Engineer: The target is a carboxypeptidase regulatory-like domain-containing protein from Sinomicrobium.

Target sequence: MKKHAFYGIFFLALFFSHAGFSSGFPSAYVFSPVVTGNTIEVRITYVDIHGNPAQGNVMVSGLYAVDQDSGETYYADREGIFQIPEGTYRFDAERTGPWEGIVPKVETIVAGEPYVVVELTHWYE

Starting minibinder: MTLSSENFEATFLFDRDGRVQSISLTFKDRRFLLLPKRDGSGFNILEKVNGKYRPLSDEEFRAAFQ

Computed backbone of the complex, before any changes:
Amino acid sequence: MKKHAFYGIFFLALFFSHAGFSSGFPSAYVFSPVVTGNTIEVRITYVDIHGNPAQGNVMVSGLYAVDQDSGETYYADREGIFQIPEGTYRFDAERTGPWEGIVPKVETIVAGEPYVVVELTHWYE
Amino acid sequence: MTLSSENFEATFLFDRDGRVQSISLTFKDRRFLLLPKRDGSGFNILEKVNGKYRPLSDEEFRAAFQ
């Protein structure tokens, strides 16, 4: 592939996606507490122990956030995305692959932006 | 997976199902994060500035590459 054609195709592909529809899952497995106020979308990204973007496959599941004031636990959805109110949370994961892990992190989430990104350190043994 | 050239680097992060979770881009010493939209229509775009991520408009992002 020619170098300049590769960049053009790559960037165009990033901006051209097809819309999709999904049916809802049964609510029995969405057990985060009922939230009665505004929520903020929080997404997780990963860096390595040097602060560089993590790459490859990150085998993390069961991402959760514990409200440091109330002790309430909120779980990310199956895409790893949180919908949680403003607050201070400890972010962690229930499971990782056998030879990897993440460093739990306390982060304060405030309103004002449509998306908030929390950066967690990921490591391999 | 990392793709790179003279002033450009893209690092792909995949989830446990093999889907793109995020793409980190570095261009002219600016660091961007691309997050797939939930509906599959494209990406939400952020720039990392002073250790924090701020959303960019499509116009701001395109201007960074001119």

Analyst: All structures and changes in binding here are computed predictions, not measurements.

Engineer: What does the first trial, Thr2→Ile/Asn44→Glu in the binder's first and fifth strands, do?

Analyst: It is predicted to bind better, and both substitutions carry forward. Ile2 trades a hydrogen bond to target Gln55 for nonpolar contact, while Glu44 still lies against target Tyr115. The binder shifts, and its Arg31 gains a salt bridge to target Glu119, so the benefit may be indirect.

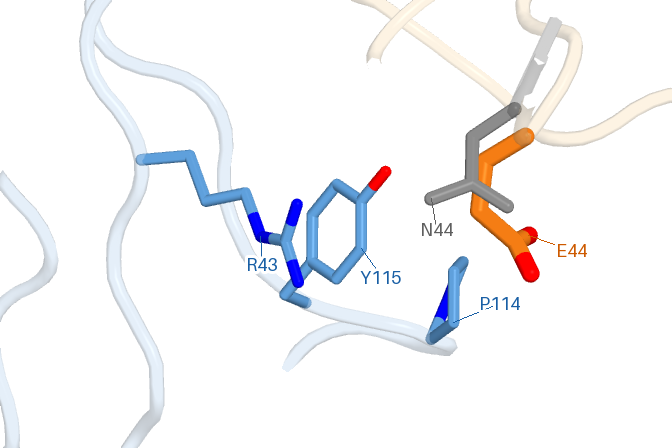
Asn44→Glu near target Arg43, Pro114 and Tyr115, with the old side chain gray, the new one orange and target residues blue. These views use one predicted model apiece and draw its polar contacts as dashes; the text goes by what most predictions agree on, which may be fewer bonds.

Engineer: Next is Phe14→Tyr/Leu46→Phe, in the second and fifth strands.

Analyst: This is expected to help and becomes the best design so far. Tyr14 preserves the backbone hydrogen bonds to target Gly56 and Val58. Where Leu46 met target Tyr115, the broader phenylalanine also covers Pro114 and Val117. That plausibly explains the gain, though neither substitution is tested alone.

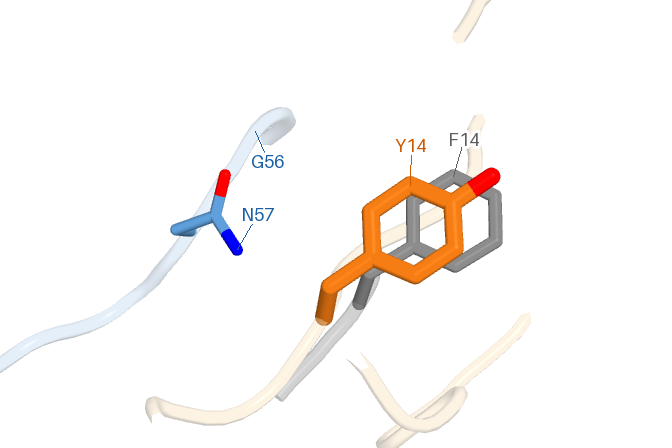
Phe14→Tyr beside target Gly56 and Asn57.

Engineer: And Leu35→Val/Glu44→Arg, in the fourth and fifth strands?

Analyst: It is far inferior by the score. Leu35 lay against target Arg43 and Tyr115, and Glu44 against Pro114 and Tyr115. Valine has less reach, and arginine brings positive charge near target Arg43, but the variant cannot be placed reliably, so these explanations are guesses.

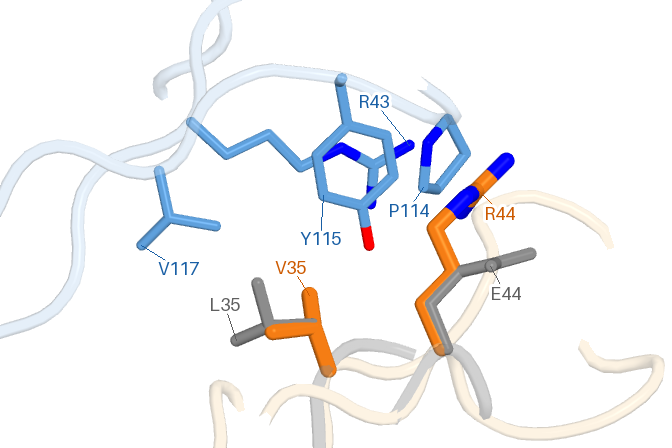
Leu35→Val/Glu44→Arg, overlaid on the earlier pose, with target Arg43, Pro114, Tyr115 and Val117.

Engineer: What about Ser5→Tyr in the first strand with Phe65→Trp in the helix?

Analyst: Predicted binding is about unchanged, so neither is kept. Tyr5 reaches target Tyr7, where serine had no steady partner. Trp65 meets the same target residues as phenylalanine, Ile9 and Leu12, so the extra aromatic bulk seems to add little.

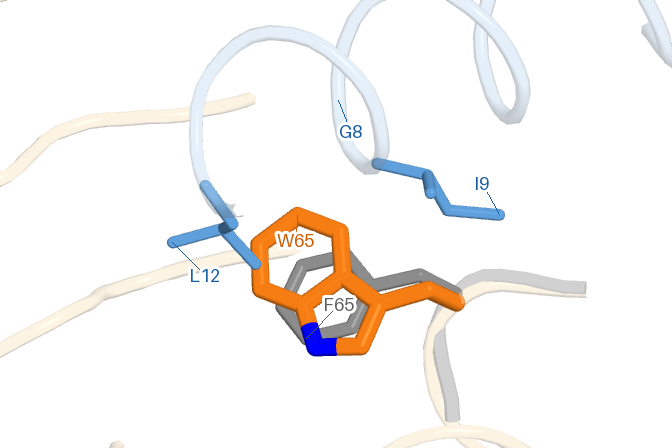
Phe65→Trp near target Gly8, Ile9 and Leu12.

Engineer: How does Leu35→Phe/Arg38→His fare?

Analyst: It is predicted to bind worse. Loop residue Arg38 formed salt bridges with target Asp77 and Glu79, whereas the shorter, mostly neutral histidine simply rests against Glu79. Phe35 exchanges target Tyr115 for Val117, and binder Pro36 loses its backbone hydrogen bond to target Arg43. Either substitution could be responsible.

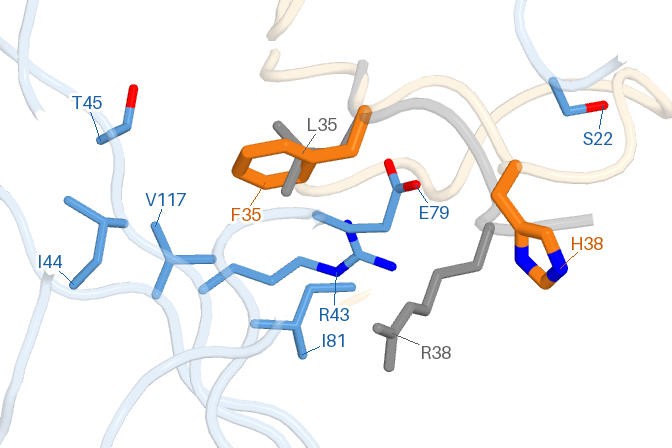
Leu35→Phe/Arg38→His with target Arg43, Glu79, Ile81 and Val117.

Engineer: Then Arg19→Leu, in a loop, with Leu35→Ile?

Analyst: The pair is level by the score and is not adopted. Position 19 has no steady partner either way. Ile35 keeps target Tyr115 but leaves Arg43, and as the binder shifts, its Leu13 loses several contacts, at surprisingly little predicted cost.

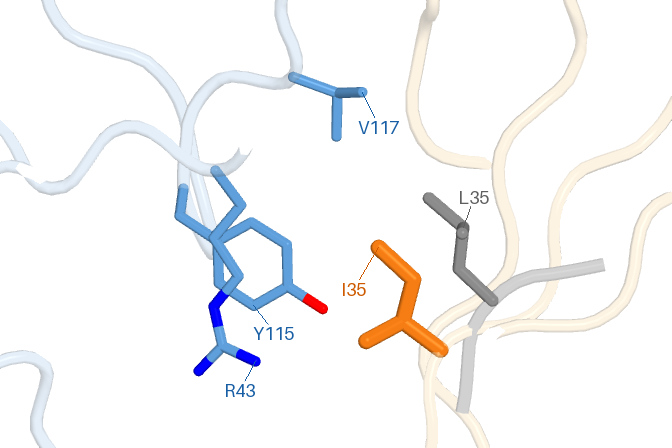
Leu35→Ile near target Arg43, Tyr115 and Val117.

Engineer: What happens with Phe46→Glu/Phe65→Asn?

Analyst: That is expected to hurt badly. Of its target partners Pro114, Tyr115 and Val117, position 46 retains only Val117. Asn65 leaves target Ile9 and Leu12 for Phe6, and the binder moves. Both substitutions put polar groups on hydrophobic surfaces, probably giving up favorable burial.

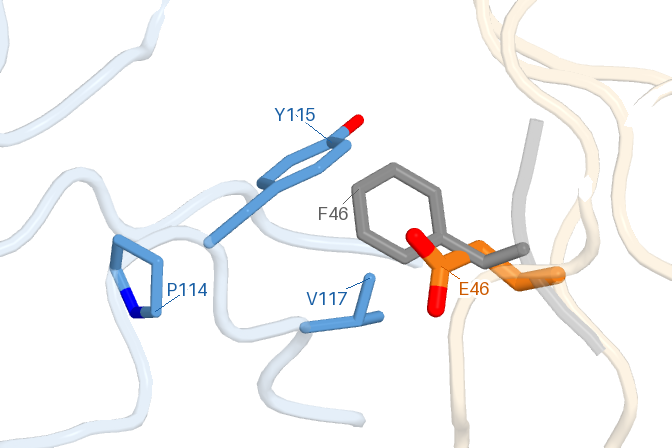
Phe46→Glu with target Pro114, Tyr115 and Val117.

Engineer: And Leu33→His in the fourth strand, with Gly42→Ser in a loop?

Analyst: It is predicted to bind far worse. Leu33 rested on target Thr45, which histidine only grazes, and Ser42 just brushes target Ala19. Those small changes do not explain the drop, though the loop might need glycine's flexibility.

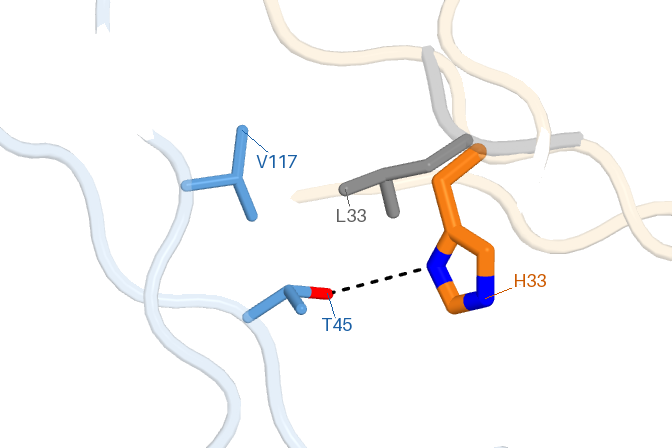
Leu33→His near target Thr45 and Val117.

Engineer: How about Arg38→Gln with the helix substitution Phe61→His?

Analyst: The result is inferior by the score. Neutral Gln38 keeps target Ile81 but loses the salt bridges to Asp77 and Glu79. His61 gives up phenylalanine's hydrophobic contact with target Leu12 and only skims Phe16. Both losses could matter.

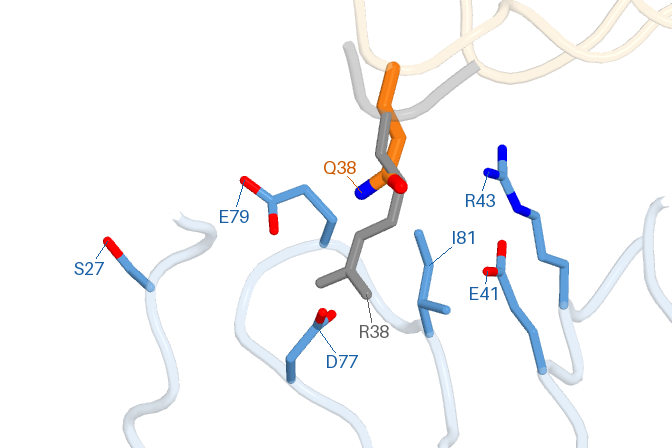
Arg38→Gln among target Arg43, Asp77, Glu79 and Ile81.

Engineer: What of Met1→Gln at the N-terminus and Pro36→Thr in the fourth strand?

Analyst: They are expected to hurt. Position 1 has no steady partner before or after, and Thr36 retains the backbone hydrogen bond to target Arg43. Binder Leu13 loses target Tyr46, Ala54 and Gln55, but that also happens with Arg19→Leu/Leu35→Ile, so the contacts leave the cause unclear.

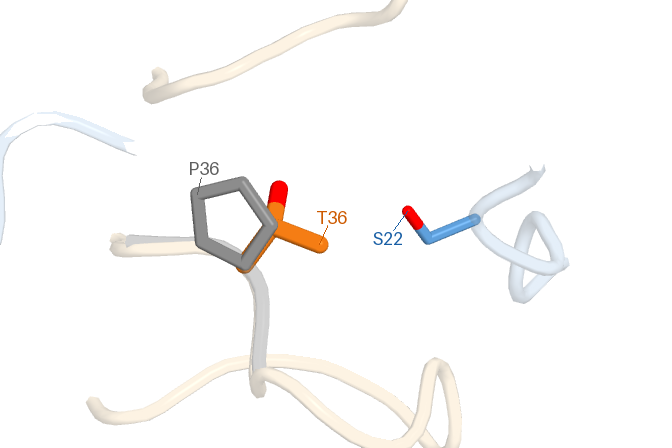
Pro36→Thr near target Ser22.

Engineer: Next comes Ser5→Arg/Arg38→Phe.

Analyst: This is predicted to bind worse. Arg5 gains contact with target Phe6, and the binder shifts. Phe38 lies against target Arg43 and Ile81, removing a positive charge from beside Arg43 but also the salt bridges. The nearby acidic residues may suit a cation better.

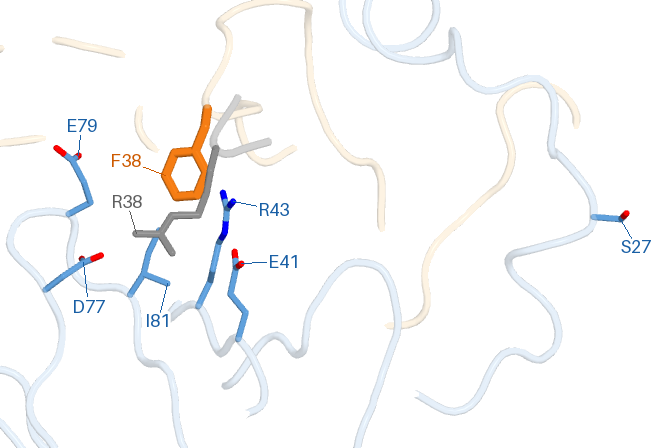
Arg38→Phe with target Arg43, Asp77, Glu79 and Ile81.

Engineer: And Arg38→Lys/Glu44→Asn?

Analyst: Predicted binding is essentially the same, and the pair is set aside. In a shifted pose, Lys38 only brushes target Arg43 and Glu79, while Asn44 keeps its neighbors and adds a hydrogen bond to target Tyr115. The salt bridges are lost here too, so retaining positive charge may be enough, or Asn44 may compensate.

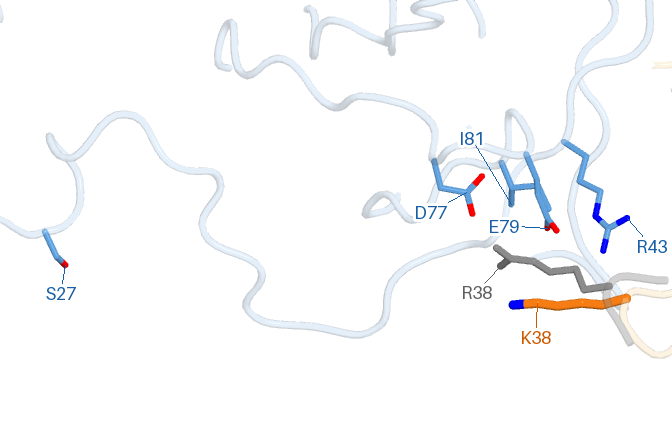
Arg38→Lys near target Arg43, Asp77, Glu79 and Ile81.

Engineer: What does Ser41→Gln, in a loop, do with Phe65→Ile?

Analyst: It ties by the score and is not retained. Position 41 still has no steady partner. Ile65 loses target Leu12 but holds Ile9, suggesting that a hydrophobic side chain can serve here without being aromatic.

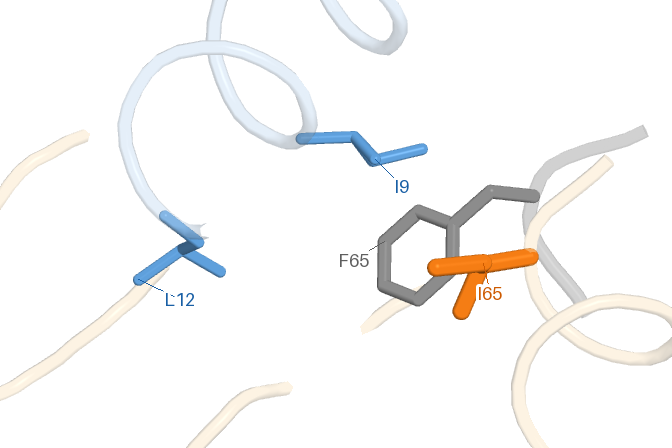
Phe65→Ile beside target Ile9 and Leu12.

Engineer: Now Leu25→Met, in the third strand, with Leu33→Asp?

Analyst: They are expected to make little difference and are left out. Leu25 only grazed target Leu12, whereas flexible methionine reaches Phe11. Asp33 replaces nonpolar contact with a hydrogen bond to target Thr45, so this position can apparently accept a polar residue.

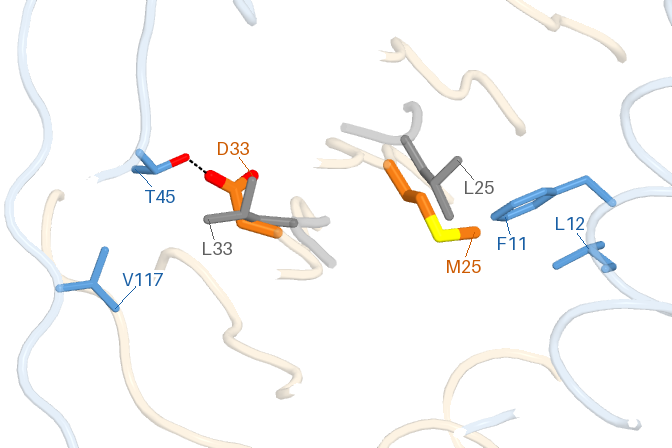
Leu25→Met/Leu33→Asp with target Phe11, Leu12, Thr45 and Val117.

Engineer: How do Leu3→Ile, in the first strand, and Leu25→Val fare?

Analyst: They are superior by the score, giving a new best design so far. Ile3 gives up leucine's contact with target Phe11, but Val25 settles against Leu12, and binder Val20 and Phe43 both gain target Phe21. These beta-branched residues favor strands and may improve the fit, though their contributions cannot be separated.

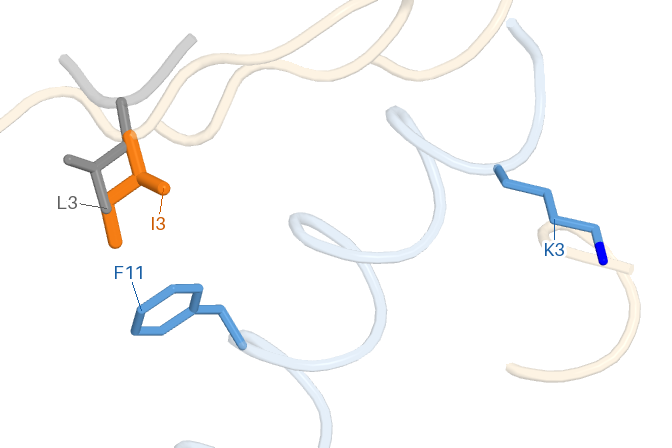
Leu3→Ile near target Lys3 and Phe11.

Engineer: And Ser24→Ile/Tyr53→Phe, in the third and sixth strands?

Analyst: Predicted binding hardly moves, so neither carries forward. Ile24 meets target Pro53, as serine did. Phe53 loses tyrosine's hydrogen bond to target Glu119 but still covers Thr45, Val117 and Glu119, suggesting the ring matters more than the hydroxyl.

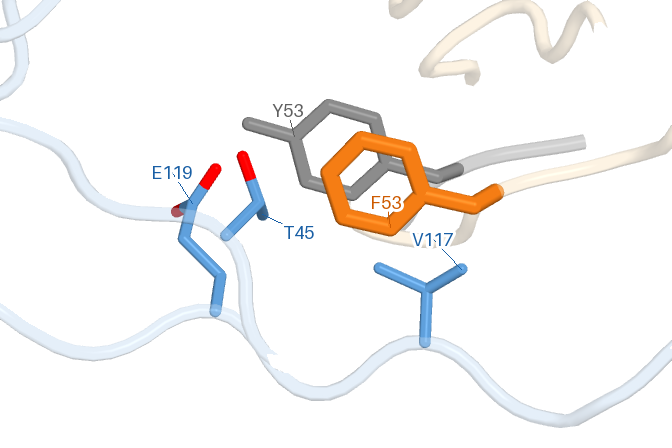
Tyr53→Phe against target Thr45, Val117 and Glu119.

Engineer: What about Phe8→Leu/Leu13→Ile, both in the second strand?

Analyst: That is predicted to bind worse. The smaller Leu8 keeps target Gly8 but loses Leu12. Ile13 holds target Ala54 and Val58 but loses Tyr46 and Gln55, and binder Asp15 loses its backbone hydrogen bond to target Asn57. Poorer filling of either site could be the cause.

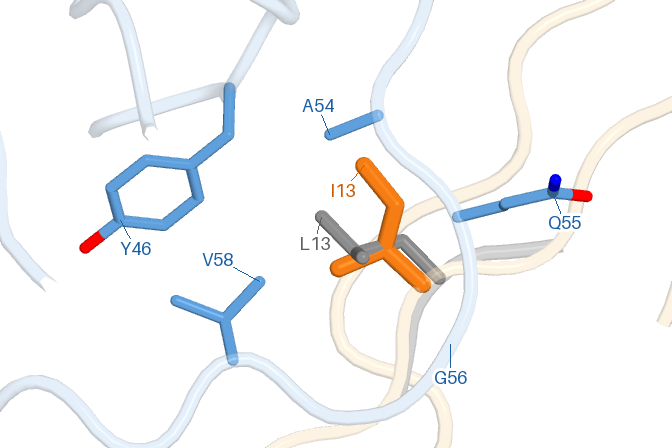
Leu13→Ile among target Tyr46, Ala54, Gln55 and Val58.

Engineer: And Glu6→Ile, in a loop, with Leu13→Tyr?

Analyst: It is expected to hurt greatly. Position 6 only skims target His4 either way. Tyr13 hydrogen-bonds to the backbone of target Ala54 but loses Tyr46 and Gln55, and binder Tyr14 loses its backbone bond to target Gly56. The bulky ring probably disturbs the strand pairing.

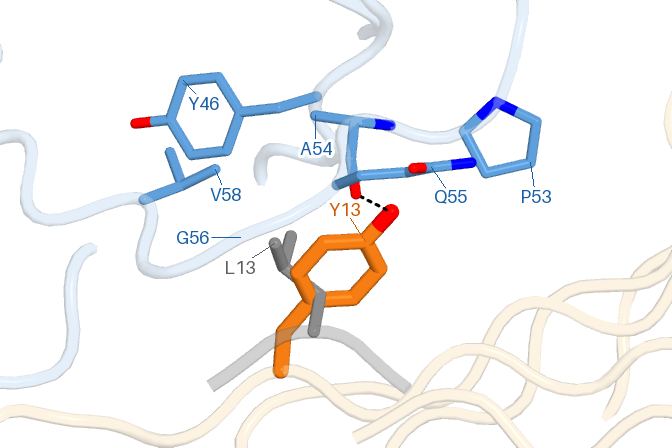
Leu13→Tyr with target Tyr46, Ala54, Gly56 and Val58.

Engineer: What does Ile45→Thr/Lys48→Ile do in the fifth strand?

Analyst: It is inferior by the score. The smaller, polar Thr45 loses contact with target Phe16, and uncharged Ile48 cannot form lysine's salt bridge with target Glu119. Either loss may contribute.

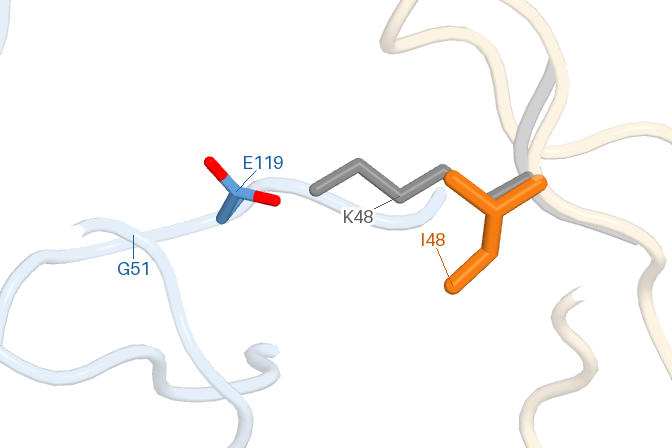
Lys48→Ile near target Gly51 and Glu119.

Engineer: Which design is best overall?

Analyst: The one carrying Thr2→Ile/Leu3→Ile/Phe14→Tyr/Leu25→Val/Asn44→Glu/Leu46→Phe. It is predicted to bind far better than the start, with a confidently modelled interface.

Final sequence: MIISSENFEATFLYDRDGRVQSISVTFKDRRFLLLPKRDGSGFEIFEKVNGKYRPLSDEEFRAAFQ

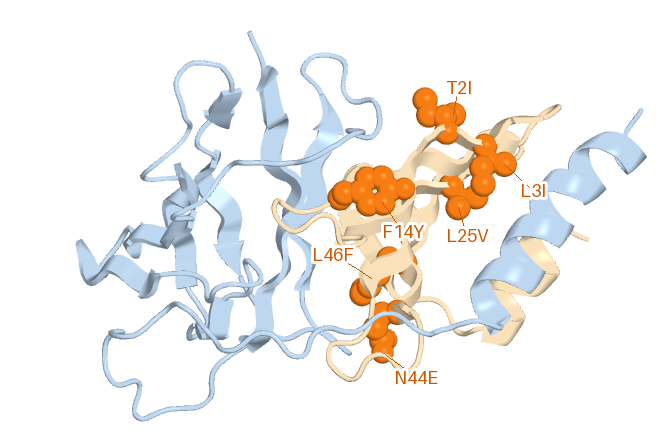
The final complex, with the target pale blue, the binder pale orange and side chains that differ from the start as orange spheres.

Engineer: What does this target want from a binder?

Analyst: The predictions favor backbone pairing between binder position 14 and target Gly56 and Val58, with leucine alongside at 13. They favor aromatic rings at binder 46 and 53, covering target Pro114, Tyr115, Val117 and Thr45, and leucine or isoleucine at 35. Hydrophobic residues at binder 8, 25, 45, 61 and 65 suit the target's nonpolar helix, while positive charges at 38 and 48 complement target Asp77, Glu79 and Glu119.

Since substitutions come in pairs, individual preferences remain inferences. The predictions argue against a bulky ring at binder 13, uncharged residues at 38 and polar replacements on the hydrophobic patches, and suggest caution with Val35 alongside Arg44, or His33 alongside Ser42.